Scientist: The target is a putative pre-16S rRNA nuclease from the Parcubacteria group: MKILAIDYGEKRIGLAVGDSGSKIAFSRGIIQNSAHVYEELKKFCVKESIEKIIVGLPLSLSGEDSEQTKGTRVFAERLHQEIGAPVEFIDERLTSVQAQKLHPEKEHIDDLAAALLLEQYFRS

The starting design is a 91-residue minibinder: MEYAEKIIRRFRRRLKKFEKRVEKKFRRGSRYLFRRGVKAFIEIVRKIIREAKSREEAERKAEELYDEFIENLIIGLEYSEEWLRREEAAQ

Where do they meet?

Colleague: Binder helices 2 and 3 lie across the target's loop residue Ile24, a strand carrying Phe26 and Arg28, and a helix bearing Leu112, Ala115 and Glu119. All structures and outcomes here come from computed predictions, not measurements.

Scientist: Take R28Q, F41L and F69A. In binder helix 2, Arg28 rests on target Glu105 and Phe41 grazes target Ile24; in helix 3, Phe69 covers target Ile24 and Phe26. Would this mutant lose grip?

Colleague: Yes, its predicted grip loosens greatly, and no reliable bound arrangement emerges. Removing the Phe69 ring from a hydrophobic patch is a plausible cause, but the edits come together. The start remains the running best.

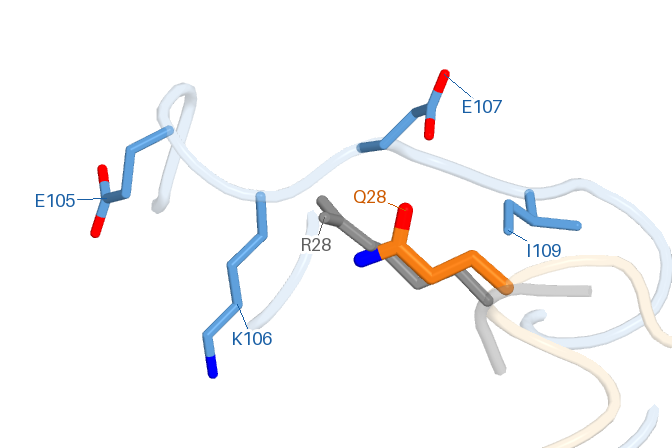
R28Q near target Glu105, Lys106, Glu107 and Ile109, with the old side chain gray, the new one orange and target residues blue. Only one of the repeated predictions is pictured each time, with dashes for its possible hydrogen bonds; a bond that most other predictions lack is treated as absent in the text.

Scientist: Binder Arg36, in helix 2, forms a salt bridge with target Glu119, though it also sits near the target's positive Arg123. Does R36Q improve or worsen binding?

Colleague: It worsens predicted binding. Glutamine still touches Glu119, and binder Tyr32 gains contact with target Leu116, but the salt bridge goes. That attraction probably outweighs any repulsion from Arg123.

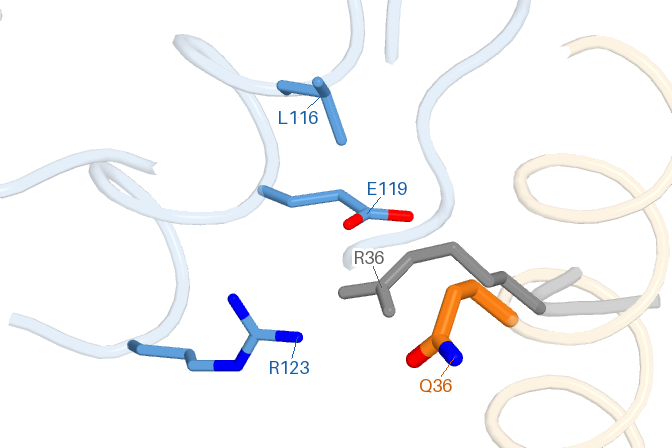
R36Q with target Leu116, Glu119 and Arg123.

Scientist: Rank F41L alone, at that light contact with target Ile24, against the running best. Which binds more strongly?

Colleague: Neither; the predictions look equivalent. Leucine brushes Ile24 just as phenylalanine does, so this ring seems dispensable. The edit isn't carried forward.

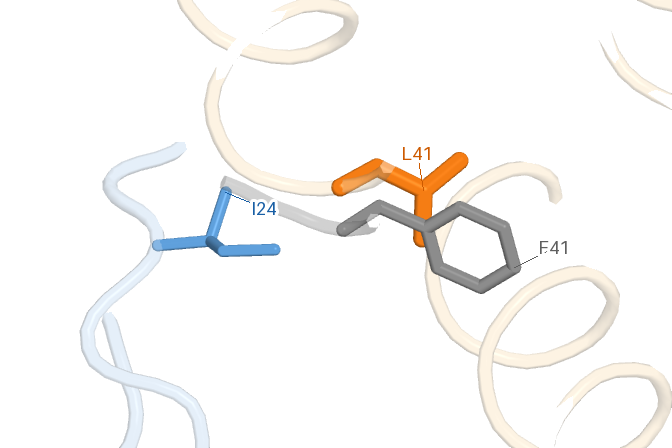
F41L beside target Ile24.

Scientist: How would you categorise R36F, I44L and L65M together? Binder Arg36 pairs with target Glu119, Ile44 in helix 2 sits against target Ser22 and Ile24, and Leu65 in helix 3 skims Ser22.

Colleague: Strongly affinity-reducing, as modelled. Phe36 meets target Ala115, Leu116 and Glu119 without a salt bridge, Leu44 keeps only faint contact, and Met65 has nothing steady. Binder Phe41 settles onto target Ile24, while binder Leu33 leaves Ala115. The new hydrophobic contacts apparently cannot repay the lost charge pair and packing.

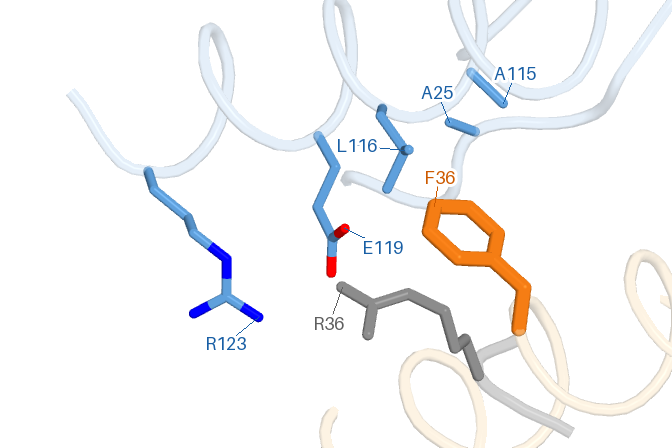
R36F among target Ala25, Ala115, Leu116, Glu119 and Arg123.

Scientist: F69Y adds a hydroxyl to the binder ring lying on target Ile24 and Phe26. Would that cost any grip?

Colleague: Yes, a great deal of predicted grip, and the binder can't be placed with confidence. The patch may lack room or a hydrogen-bond partner for the hydroxyl, and burying an unpaired polar group is costly.

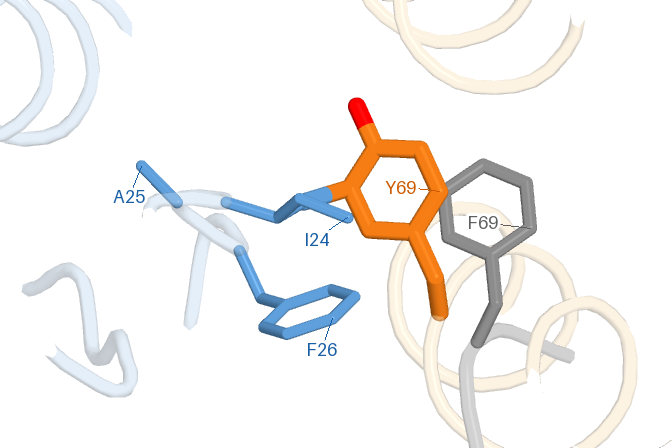
F69Y with target Ile24, Ala25 and Phe26.

Scientist: R28P replaces the arginine at the start of binder helix 2, which touches target Glu105. Is binding better or worse?

Colleague: Better in the prediction, so this becomes the running best. Pro28 only brushes target His103, His108 and Ile109. However, binder Arg27 gains a hydrogen bond to the His108 backbone and a salt bridge with target Asp111, and binder Trp83 reaches His108. Proline restricts the backbone and suits a helix's first turn, so it may position the adjoining loop.

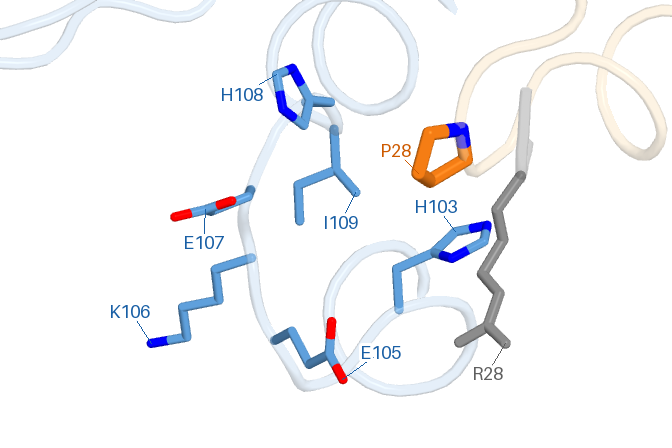
R28P near target His103, Glu105, His108 and Ile109.

Scientist: Consider L33F, L73E and E87I. Binder Leu33, in helix 2, contacts target Leu112 and Ala115. In helix 3, Leu73 lies on target Phe26 and Glu87 hydrogen-bonds to target Gln32. Which binds more strongly, mutant or running best?

Colleague: They are predicted to be about equal, so nothing is kept. Phe33 adds target Ala25 and Phe26, Glu73 still lies on Phe26, and Ile87 gives up the hydrogen bond and grazes target His108. Binder Trp83 gains target Arg12 and Gln32. Gains and losses may cancel.

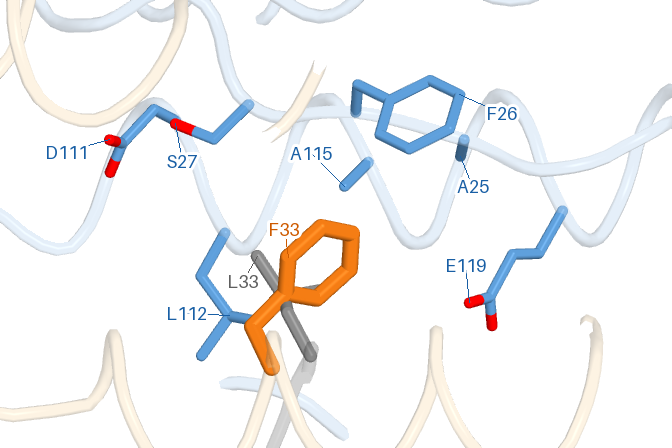
L33F among target Ala25, Phe26, Leu112 and Ala115.

Scientist: Categorise E87K, which reverses the charge of the binder residue bonded to target Gln32.

Colleague: Affinity-reducing, by prediction. Lys87 finds no lasting partner, and binder Arg27 loses its bond to the target's His108 backbone. Losing the Gln32 bond may not be the whole reason, since the mutant containing E87I holds level without it.

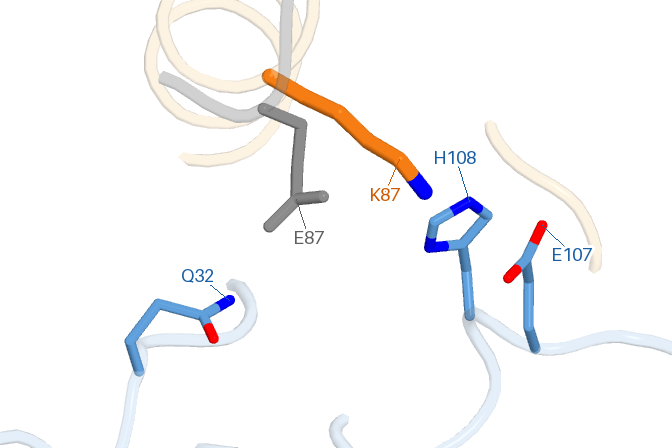
E87K with target Gln32, Glu107 and His108.

Scientist: Now P28R, G29H and W83A. Binder Pro28 skims target His103, His108 and Ile109, neighbouring Gly29 makes a backbone hydrogen bond to His103, and Trp83 in helix 3 rests on target Ile30 and His108. Would the grip loosen?

Colleague: Yes, it is expected to. His29 bonds to target Asp111 and touches Leu112, but binder Arg28 makes only glancing contacts and Ala83 has no steady one. The hydrogen bonds from binder Arg27 to His108 and from binder Glu87 to target Gln32 also go. Losing the proline and the broad indole ring could both contribute.

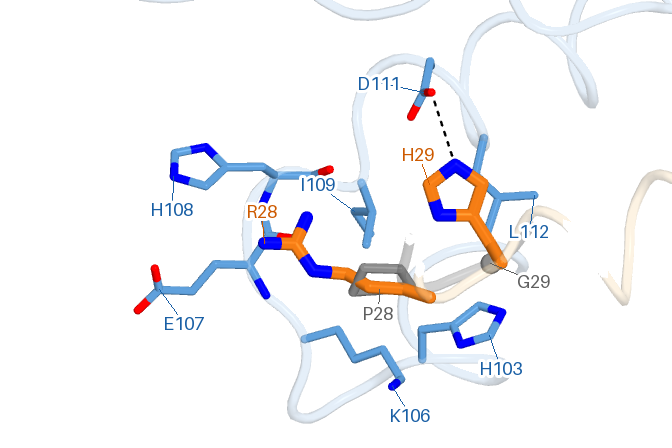
G29H and P28R near target His103, Lys106, His108, Asp111 and Leu112.

Scientist: Do L33F, F41E and L84F improve or worsen binding? Binder Leu33 sits on target Leu112 and Ala115, Phe41 just reaches target Ile24, and Leu84 in helix 3 has no regular target partner.

Colleague: They worsen predicted binding severely, leaving no trustworthy complex to inspect. L33F has appeared in a neutral mutant, so suspicion leans toward the others. Position 41 accepts leucine, but a charge there might disturb hydrophobic packing.

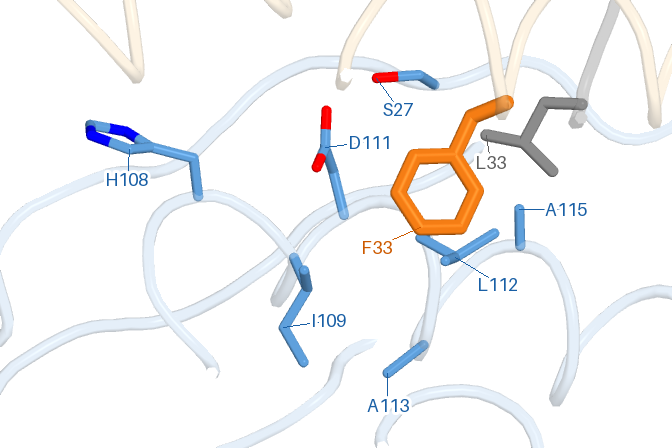
L33F, laid onto the earlier design's pose, near target Ser27, Leu112 and Ala115.

Scientist: Binder Arg36 now lies against target Leu116 as well as pairing with Glu119. How does R36L rank against the running best?

Colleague: The running best is predicted to bind more strongly. Leucine touches Glu119 but loses the salt bridge and the Leu116 contact. With both glutamine and leucine falling short, the long, positive side chain seems to matter.

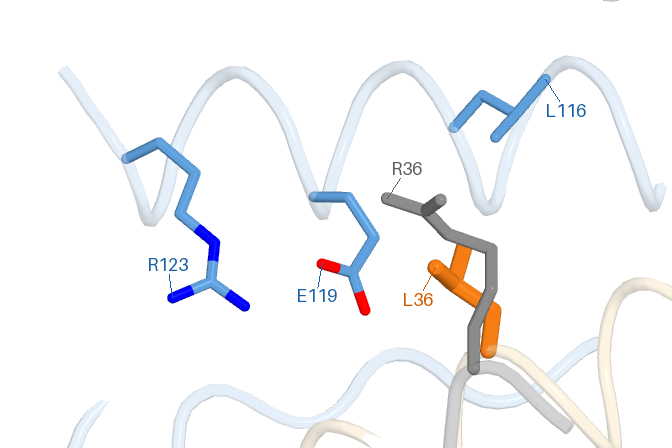
R36L with target Leu116, Glu119 and Arg123.

Scientist: Categorise R36H, F69W and N72D. Binder Arg36 pairs with target Glu119, and Phe69 covers target Ile24 and Phe26. Asn72, in helix 3, touches Phe26 and makes backbone and side-chain hydrogen bonds with target Arg28.

Colleague: Sharply affinity-reducing in the prediction, with no dependable placement. Each edit could hurt: histidine is short and mostly uncharged, tryptophan is bulkier, and aspartate lacks asparagine's side-chain hydrogen-bond donor.

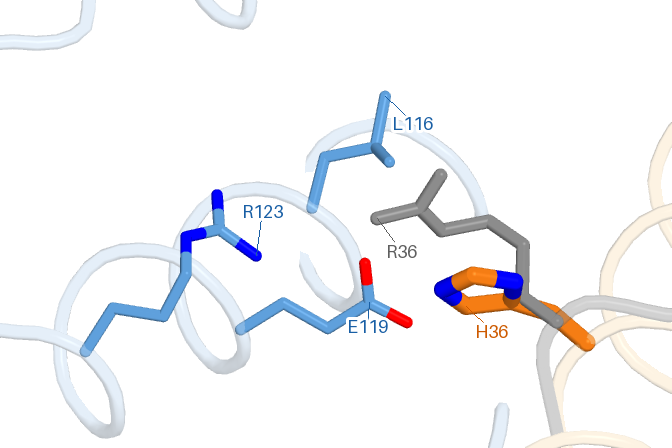
R36H, laid onto the earlier design's pose, with target Leu116, Glu119 and Arg123.

Scientist: Would R27N, L33F and N72E weaken the hold? The binder's loop residue Arg27 engages target His108 and Asp111, Leu33 meets target Leu112 and Ala115, and Asn72 bonds to target Arg28.

Colleague: Yes, the modelled hold is far weaker. Phe33 spreads onto target Ala25, Phe26 and Ser27 but leaves Leu112. Glu72 forms salt bridges with target Lys2 and Arg28, yet approaches the target's negative Glu48. Asn27 has no stable contact, and binder Glu87 releases target Gln32. The lost loop anchor and the repulsion may outweigh the new bridges.

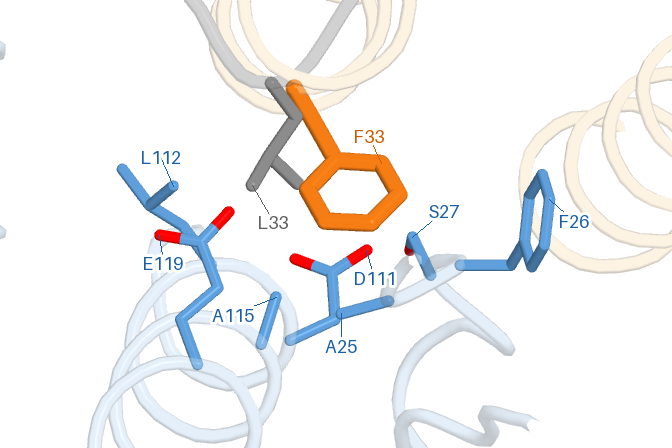
L33F with target Ala25, Phe26, Ser27, Leu112 and Ala115.

Scientist: What about G29S, G76T and S80N? Binder Gly29 has its backbone bond to target His103. In helix 3, Gly76 lightly touches target Ser27 and Arg28, and Ser80 grazes target Asp111. Better or worse?

Colleague: Predicted binding is much worse, and the bound position is uncertain. Every edit adds bulk, so crowding where helix 3 passes the target strand is possible, but there are no contacts to confirm it.

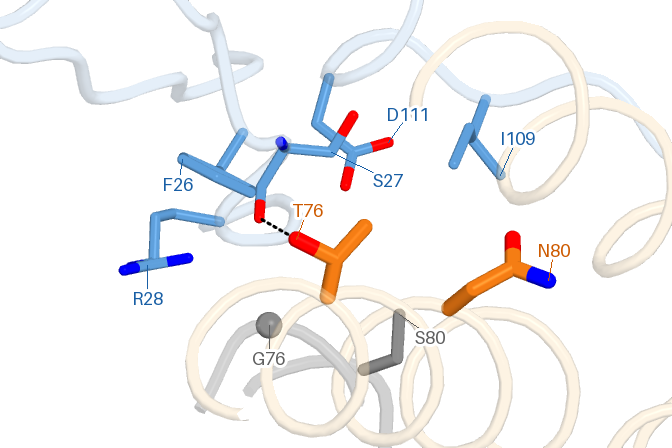
G76T and S80N near target Phe26, Ser27, Arg28, Ile109 and Asp111.

Scientist: Then rank G76Q alone, replacing that glycine beside target Ser27 and Arg28.

Colleague: The running best is far stronger, as computed. Gln76 lies against Ser27 and hydrogen-bonds to its backbone, and binder Leu33 also gains Ser27, so the contacts don't explain the drop. Perhaps glycine allows a close approach that larger residues disturb.

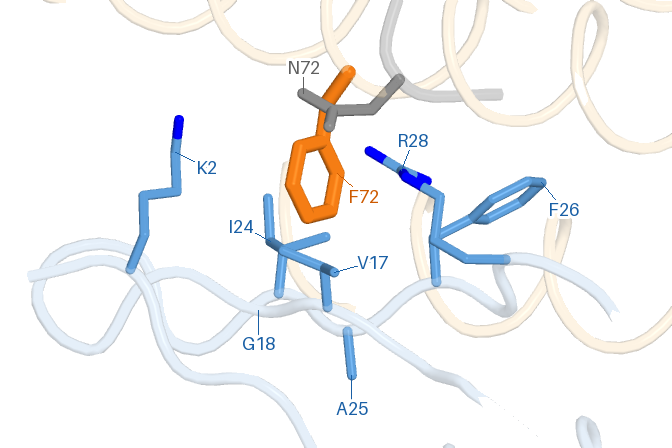
G76Q is a separate edit from the N72F shown here.Scientist: Categorise that N72F edit together with A40G and L84M. Binder Asn72 touches target Phe26 and bonds to target Arg28, Ala40 in helix 2 rests on target Ile24, and Leu84 has no steady partner.

Colleague: Heavily affinity-reducing, by prediction, with no convincing complex. Phenylalanine cannot make asparagine's side-chain hydrogen bond, and glycine may destabilise helix 2. Unlike with G76Q, no single edit can be blamed.

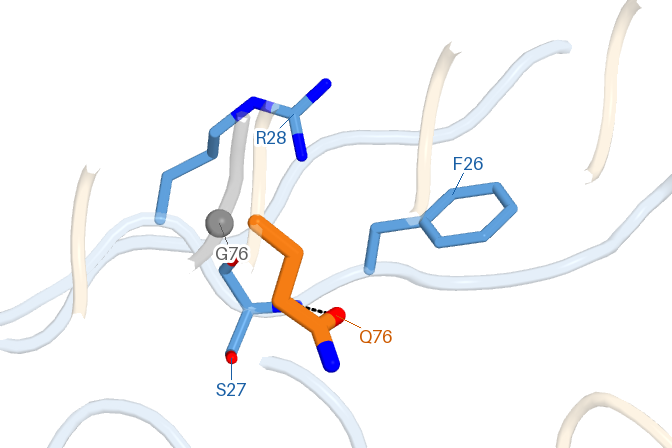
G76Q beside target Phe26, Ser27 and Arg28.

Scientist: Take G29S, I44A and L73T. Binder Gly29 bonds to target His103, Ile44 contacts target Ser22 and Ile24, and Leu73 lies on target Phe26. Would this mutant lose grip?

Colleague: No, its predicted grip tightens, and it becomes the running best. Ser29 makes backbone and side-chain hydrogen bonds to target Glu107 and touches Leu112. Binder Arg27 gains a salt bridge with Glu107, while Leu33 reaches target Ser27 and Trp83 target Arg12. Ala44 and Thr73 keep only faint contacts, and binder Ala40, Tyr79 and Glu87 release target Ile24, Phe44 and Gln32, respectively. The network around Glu107 may outweigh those losses, though no edit is isolated.

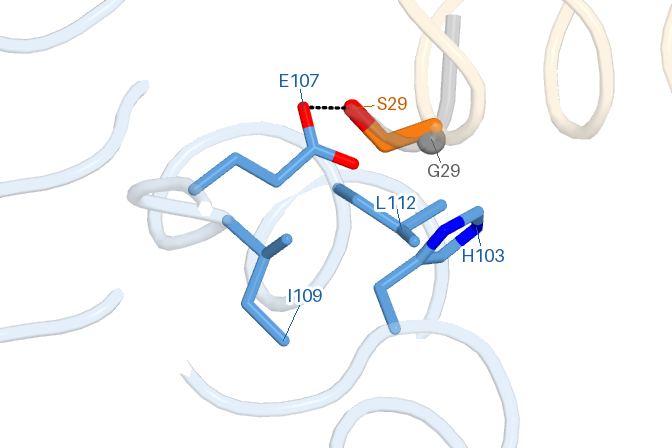
G29S with target His103, Glu107, Ile109 and Leu112.

Scientist: Do P28R, Y79E and W83A improve or worsen that? Binder Pro28 now rests on target Glu107, Tyr79 in helix 3 on target Arg28 and Gly29, and Trp83 on target Arg12, Ile30, Gln32 and His108.

Colleague: They worsen modelled binding. Binder Arg28 meets target His103, Glu79 keeps only target Arg28, and Ala83 only Ile30. Binder Ser80 gains a bond to target Asp111, but Arg27 loses its links to target Glu107, His108 and Asp111. Reduced aromatic packing and a released loop are likely contributors.

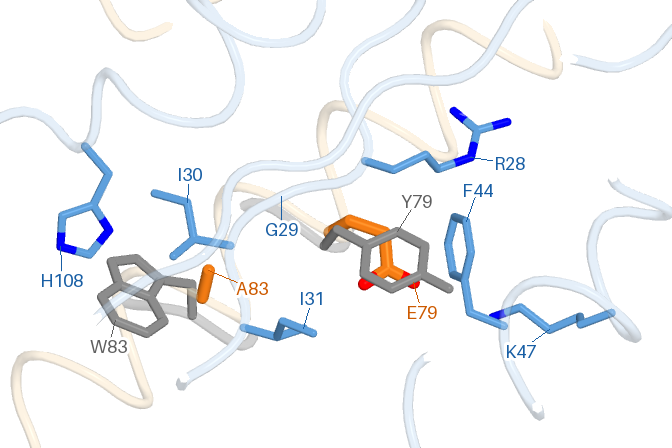
W83A and Y79E near target Arg28, Gly29, Ile30 and His108.

Scientist: Which design is best overall?

Colleague: The one carrying R28P, G29S, I44A and L73T, with a confidently modelled interface and far better predicted binding than the start: MEYAEKIIRRFRRRLKKFEKRVEKKFRPSSRYLFRRGVKAFIEAVRKIIREAKSREEAERKAEELYDEFIENTIIGLEYSEEWLRREEAAQ

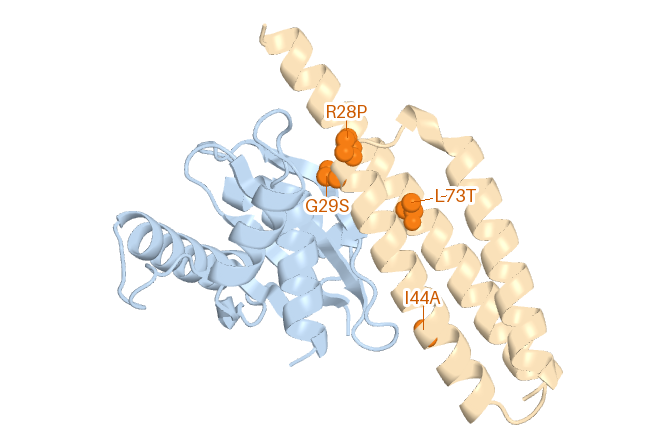
The whole final complex, with the target pale blue, the binder pale orange and side chains that differ from the start as orange spheres.

Scientist: What does this target want from a binder?

Colleague: The predictions favor arginine, proline and serine at binder positions 27 to 29, offering charge, rigidity and hydrogen bonds to target Glu107, His108 and Asp111. Along helix 2, they favor Tyr32 and Leu33 against target Leu112, and a positive Arg36 paired with target Glu119. On helix 3, they favor Phe69 over target Ile24 and Phe26, Asn72 bonding to target Arg28 with Ile75 and Tyr79 packed alongside, and a broad Trp83 ring by target Ile30 and His108.

They disfavor removing the charge at binder position 36, adding a hydroxyl at 69, enlarging Gly76 or placing lysine at 87. Positions 44 and 73 can be smaller, at least alongside Ser29, and extra contacts alone do not ensure stronger predicted binding.